Q: What is the target, and where does the binder sit?

A: It is a nucleotidyltransferase domain-containing protein from Chloroflexota. The site spans helices, strands and loops, mixing hydrophobic and acidic side chains.

Q: The target sequence is: MSKATTAALQEVKQALIDLYGVRFNQLVLYGSYARGAATAASDVDLMVVLNDDVNPATEIERLNSTVSDICLRHDLLISTFPVSLVWFEQQRSPLFLNIRREGVPL

The starting minibinder is: SDALEIKSFVYQVKKILDKFSPERLKGALKRIESYIEILKEELEEYKDDPEIYSIIEDLLKEVEELREEVKKQL

Predicted structure:
Amino acid sequence: MSKATTAALQEVKQALIDLYGVRFNQLVLYGSYARGAATAASDVDLMVVLNDDVNPATEIERLNSTVSDICLRHDLLISTFPVSLVWFEQQRSPLFLNIRREGVPL
Amino acid sequence: SDALEIKSFVYQVKKILDKFSPERLKGALKRIESYIEILKEELEEYKDDPEIYSIIEDLLKEVEELREEVKKQL
């Protein structure tokens, strides 16, 4: 993963810590970047784990507003997926199994 | 779960669609086509569950509309 991409992800993490405060649990990289299979056209896939209950519609809107400026400044498409810690620990769908196998905490 | 991940992607692309470079729009289009394929497979999987089928069908329509918007920018 390039230095430019690493810097963008550090900026995202800090922005989310600032946005969520004590609600913020962790940021997890998954998908092609986590597997080392990313190309120049690949999206950066991030899971945002929050300590409390998550209303998906509300959190998606807040996340997209926060991250879009970073995407444009770094010329990256960064996709975020908000989940509660309980959901993150307990879900057994293929997505969550892949994250447990391949996910990279940031 | 998967629907929320796709929905978040759709929101993000719509928010910055008119400001992306052609290279990024082509990358987004590849992801859009991948989601369309996944959603079509899920429609077949959930044929016998009308509630879930309807949710997938609505999301597929939304992603297909986004595809056309992205193509217009290219």

What is the evidence?

A: Every structure and effect here is a computed prediction, with no binding measurements behind it. All replacements are in the binder, and each mutant is compared with the template, the best design so far.

Q: Does E5→D with G27→H make a stronger or weaker binder?

A: Weaker, by prediction. In the template's first helix, E5 hydrogen-bonds to target Y30, while G27 in the second helix grazes target A41. The mutant has no reliable docking position, and either replacement could be responsible.

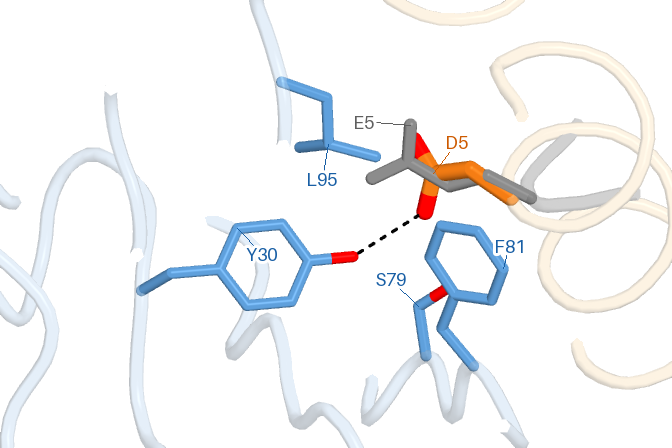
E5→D near target Y30 and F81, with the old side chain gray, the new one orange and target residues blue. Each close-up shows one of several predicted models, with close polar atoms joined by dashes; the text goes by what most predictions agree on, which may be fewer bonds.

Q: Is G27→F alone better, worse or the same for binding?

A: It is predicted to be worse, again without a trustworthy placement. Glycine has no side chain, so a ring this close to target A41 may lack room.

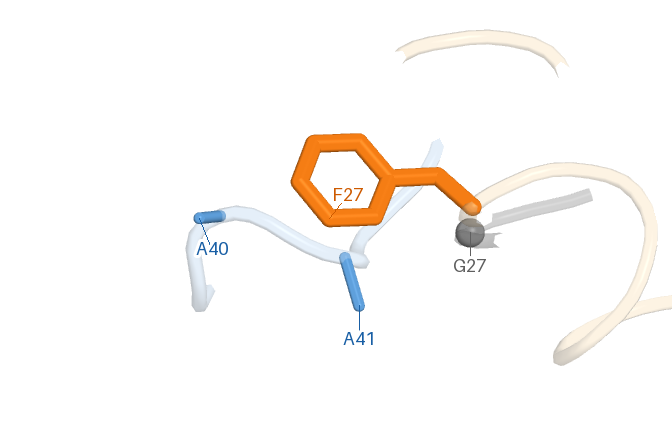
G27→F beside target A40 and A41.

Q: How does F20→L with I55→K affect complex formation?

A: It is predicted to be favored, and this mutant becomes the template. Loop residue F20 rests on target L72 and L77, whereas leucine only brushes L72, and binder R24 now reaches L77. Position 55, in the third helix, makes no lasting contact either way. This pair alone cannot assign the credit.

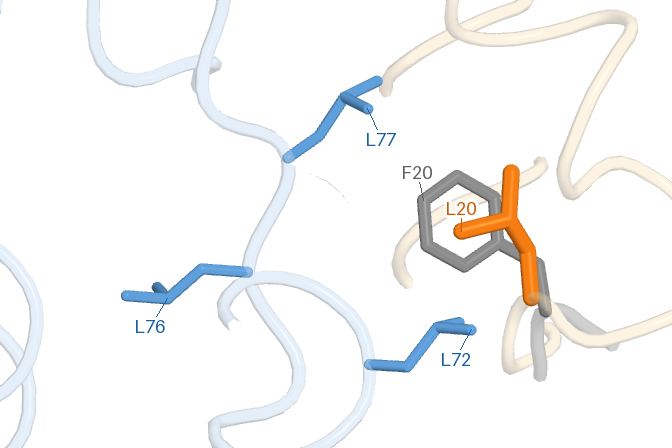
F20→L with target L72, L76 and L77.

Q: Does L4→I strengthen or weaken binding?

A: It strengthens predicted binding and is carried forward. Both side chains, early in the first helix, lie against target P56 and F81, and isoleucine gives up a contact with W87. The contacts do not explain the gain.

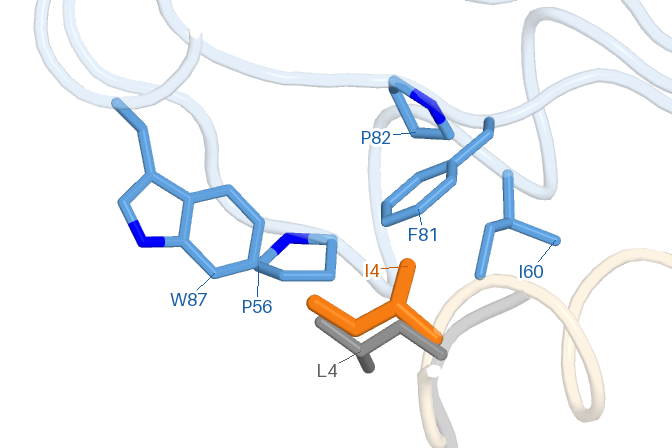
L4→I among target P56, F81 and W87.

Q: Is the combination I4→V, Y11→W, K15→F and R24→N better or worse?

A: Much worse for predicted binding. V4 keeps its partners, W11 loses target N64, and F15 spreads onto target S65 and S68. In the second helix, R24 forms a salt bridge with target D75 and hydrogen-bonds to the A40 and D75 backbones; shorter, neutral asparagine keeps only a hydrogen bond to D75. That loss is a plausible cause, though not isolated.

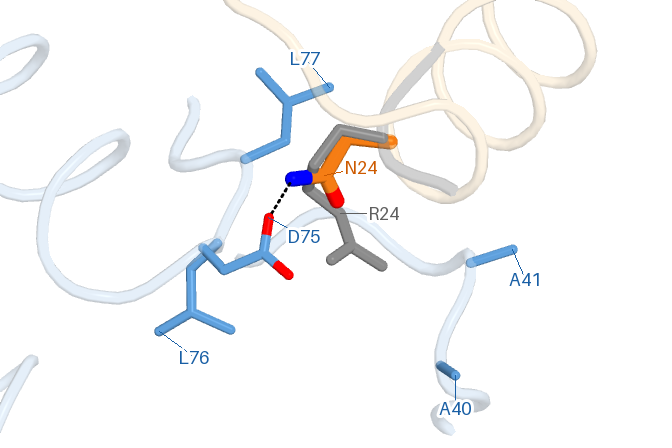
R24→N near target A40, D75 and L77.

Q: What does E5→I do to complex formation?

A: It is predicted to be disfavored. Isoleucine touches target F81 and L95 and removes a negative charge near D45, but cannot hydrogen-bond to Y30. That bond seems to outweigh the repulsion.

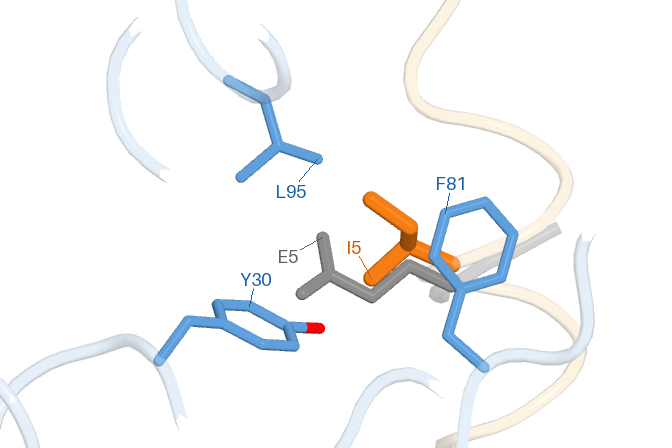
E5→I with target Y30, F81 and L95.

Q: Is E5→I with L20→M, A28→V and R31→H stronger or weaker?

A: Far weaker in the prediction, with no dependable binding arrangement. Besides removing E5's hydrogen bond, this takes away the arginine that pairs with target D43 and D45 from the second helix. Individual effects cannot be separated.

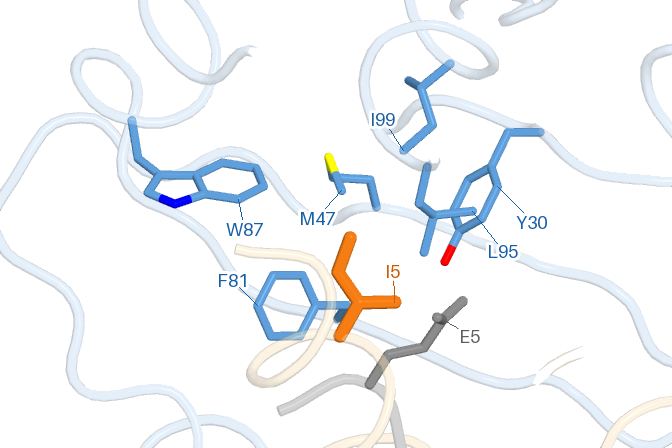
E5→I near target Y30, F81 and L95.

Q: Are D2→M, I4→L, Y11→K and A28→W together better or worse?

A: Much worse for predicted binding, and the binder's placement is uncertain. In the template, D2 and I4 touch target F81, Y11 lies along a target helix, and A28 skims target L77. Tryptophan may crowd that last spot, but the cause is unresolved.

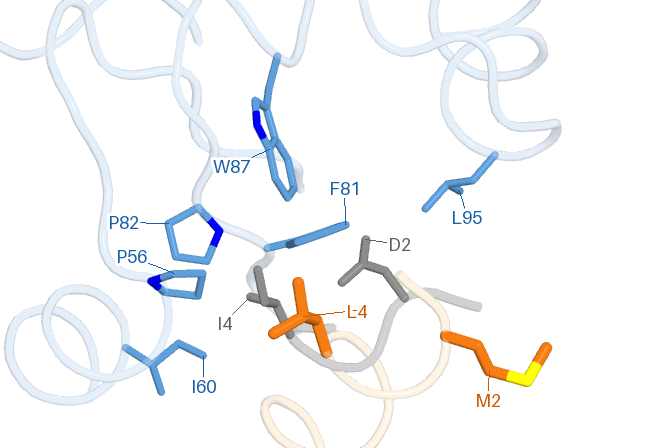
I4→L and D2→M near target P56, F81 and W87.

Q: How do D2→G, V13→L, K19→R and R31→E affect complex formation?

A: It is predicted to be strongly disfavored. G2 loses target F81, L13 loosens the contact with L77, and R19 stays on L72. E31 trades salt bridges with target D43 and D45 for a like charge beside D43, and binder R24 loses its salt bridge too. Charge reversal is a likely contributor.

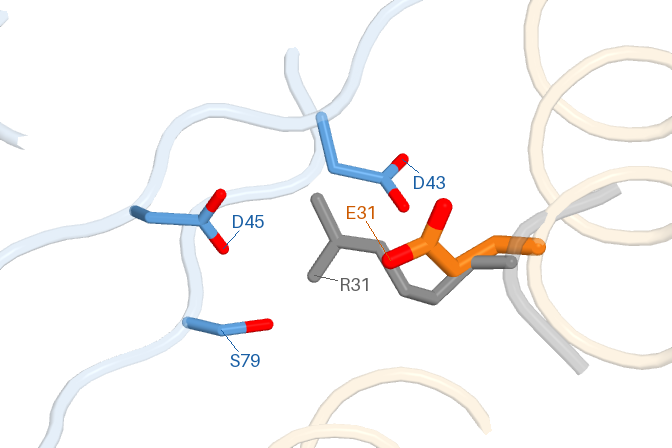
R31→E beside target D43 and D45.

Q: Is F9→A a stronger or weaker binder?

A: Far weaker, as modelled. F9, in the first helix, only grazes target D43, L77 and S79. With alanine, however, positions 9, 12 and 24 all lose touch with L77, suggesting that the ring supports the packing around it.

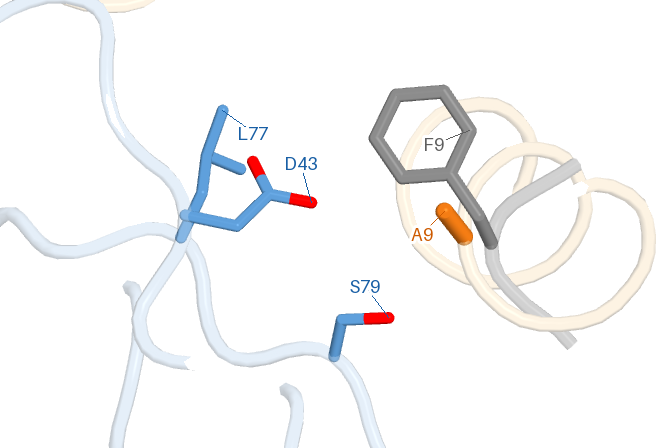
F9→A with target D43, L77 and S79.

Q: Is Y11→F better, worse or the same?

A: About the same in predicted binding, so the template stays. Both rings lie against target I60, E61 and N64, and the hydroxyl appears to add little.

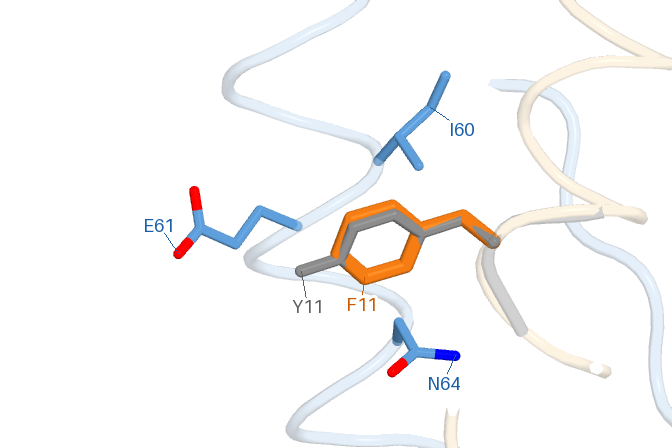
Y11→F against target I60, E61 and N64.

Q: What does restoring phenylalanine, L20→F, do to complex formation?

A: It is predicted to be strongly disfavored, although the ring contacts target C71, L72, L76 and L77, where leucine merely brushes L72. Binder Q12 loses L77 and binder E23 loses target A40, so the ring may shift the binder off a better seat. More contacts at one position need not help.

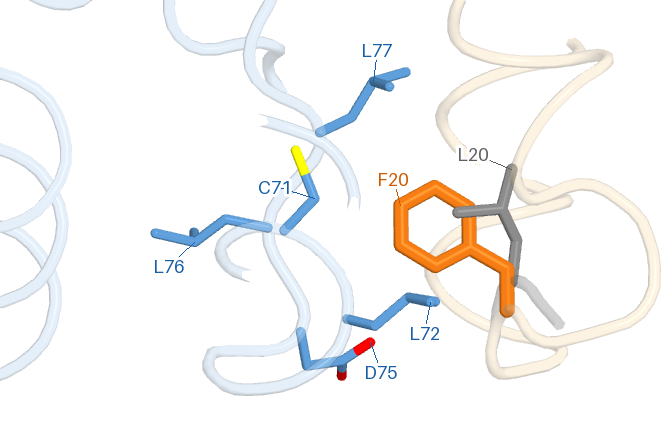
L20→F among target C71, L72, L76 and L77.

Q: Does Y11→S make a stronger or weaker binder?

A: Stronger, by prediction, and it becomes the template. Serine exchanges the ring's packing for a hydrogen bond to target N64. The backbone of binder S8 also bonds to N64, and binder K15 gains a salt bridge with target E61. Removing the ring may let these polar groups meet.

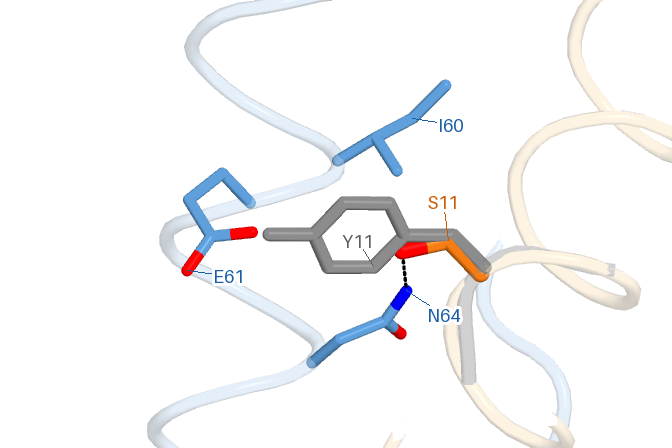
Y11→S beside target I60, E61 and N64.

Q: Is the set D2→S, S8→P, L20→A and E23→K better or worse?

A: Much worse for predicted binding. S2 loses a light touch on target L95, while A20 and K23 stay near L72 and A40 respectively. P8 loses serine's hydrogen bonds to target N64 and T80, and binder I4 and E5 lose target P56 and Y30. Proline may distort the first helix, though it is not tested alone.

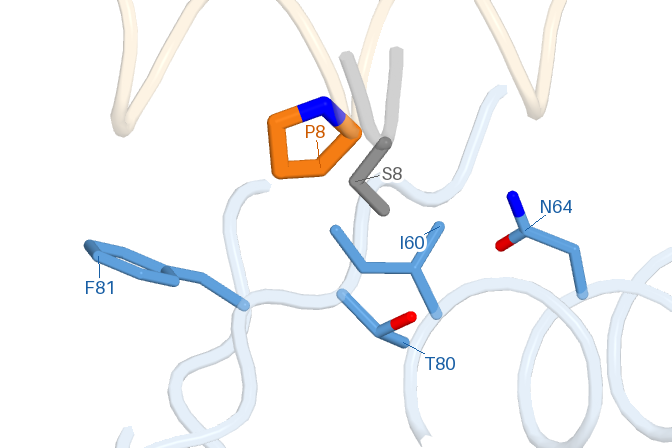
S8→P near target I60, N64 and T80.

Q: How does A28→V affect complex formation?

A: It is predicted to be disfavored. Alanine, in the second helix, skims target D43 and L77; valine skims only L77, and binder R24 loses its contact there. Space appears tight.

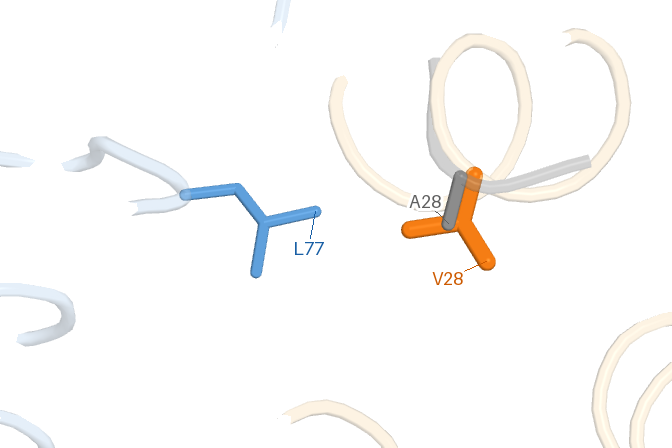
A28→V beside target L77.

Q: Is A28→Q stronger or weaker?

A: Far weaker in the prediction, with no credible docking position. A longer, polar side chain may fit poorly in the space beside hydrophobic target L77.

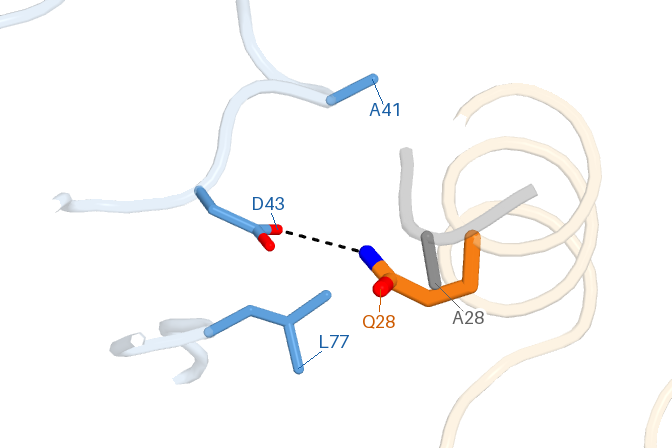
A28→Q near target A41, D43 and L77.

Q: Are S8→L, F9→Y, K19→R and K26→R together better or worse?

A: Better for predicted binding, and all four are carried forward. L8 gives up serine's hydrogen bonds but nestles against hydrophobic target P56, I60 and F81. Y9 keeps a ring and adds a hydrogen bond to target D43. R19 remains on target L72, and position 26 stays out of steady contact. Binder Q12 now bonds to target T80, while S11 loses its bond to N64. Positions 8 and 9 look like the contributors, but neither is isolated.

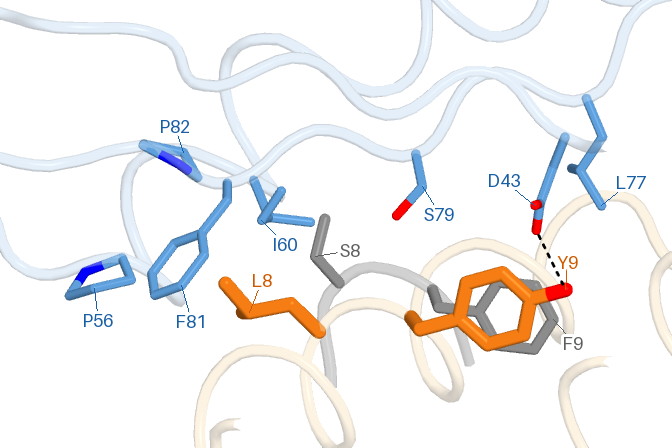
S8→L and F9→Y with target D43, P56, I60, S79 and F81.

Q: What does P22→K do to complex formation?

A: It is predicted to be roughly unaffected, so the template stays. Neither residue, at the start of the second helix, holds a contact with the target.

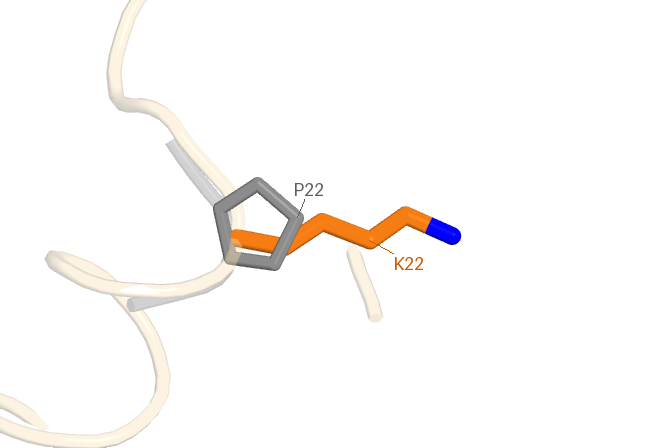
P22→K, with no target residue close enough to draw.

Q: Does A28→I with S34→G strengthen or weaken binding?

A: It weakens predicted binding. I28 sits more firmly on target L77, and binder Y9 gains that contact, but binder V13 and R24 lose it. Position 34 has no lasting target contact, though glycine could loosen its helix. Crowding at 28 fits the other mutants, but either replacement may contribute.

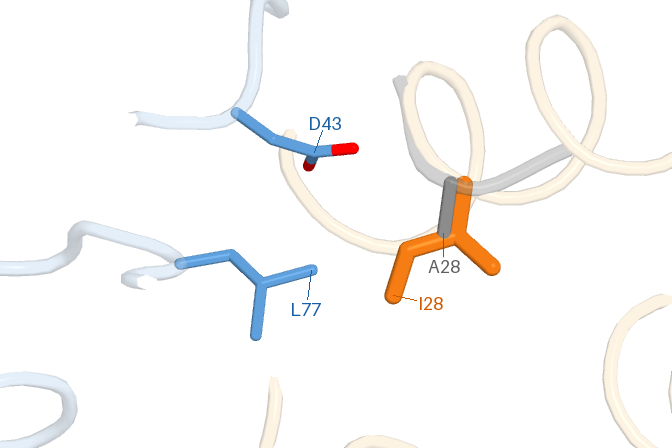
A28→I near target D43 and L77.

Q: Which design is best overall?

A: The one carrying L4→I, S8→L, F9→Y, Y11→S, K19→R, F20→L, K26→R and I55→K. It is predicted to bind far better than the start, with a confidently modelled interface.

Its sequence is: SDAIEIKLYVSQVKKILDRLSPERLRGALKRIESYIEILKEELEEYKDDPEIYSKIEDLLKEVEELREEVKKQL

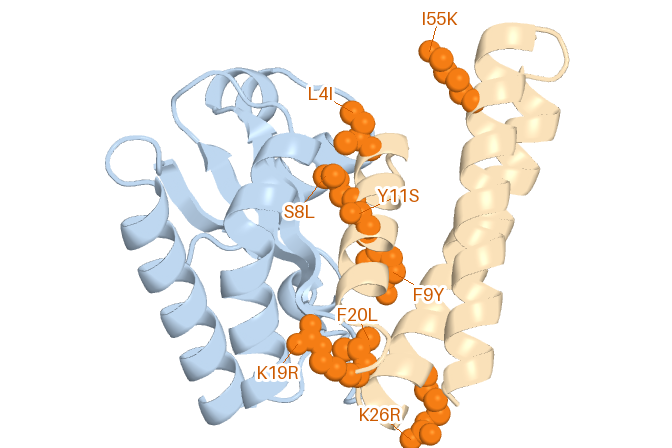
The final complex, with the target pale blue, the binder pale orange and side chains that differ from the start as orange spheres.

Q: What does this target want from a binder?

A: The predictions favor a first helix with aliphatic I4 and L8 on the target's hydrophobic patch around P56, I60 and F81, and an aromatic ring at 9 near target D43 and S79. Polar partners flank these: binder E5 for target Y30, Q12 for T80 and K15 for E61. Small, polar serine does better than a ring at 11.

Around target L77, they favor modest hydrophobic side chains, V13 and L20. The second helix supplies positive charge, with R24 for target D75 and R31 for D43 and D45, although those arginines are only ever replaced alongside other residues.

The predictions argue against phenylalanine at 20, alanine at 9, losing glutamate at 5, and enlarging G27 or A28. Proline at 8 and an acid at 31 are also suspect, on the less direct evidence of combined replacements.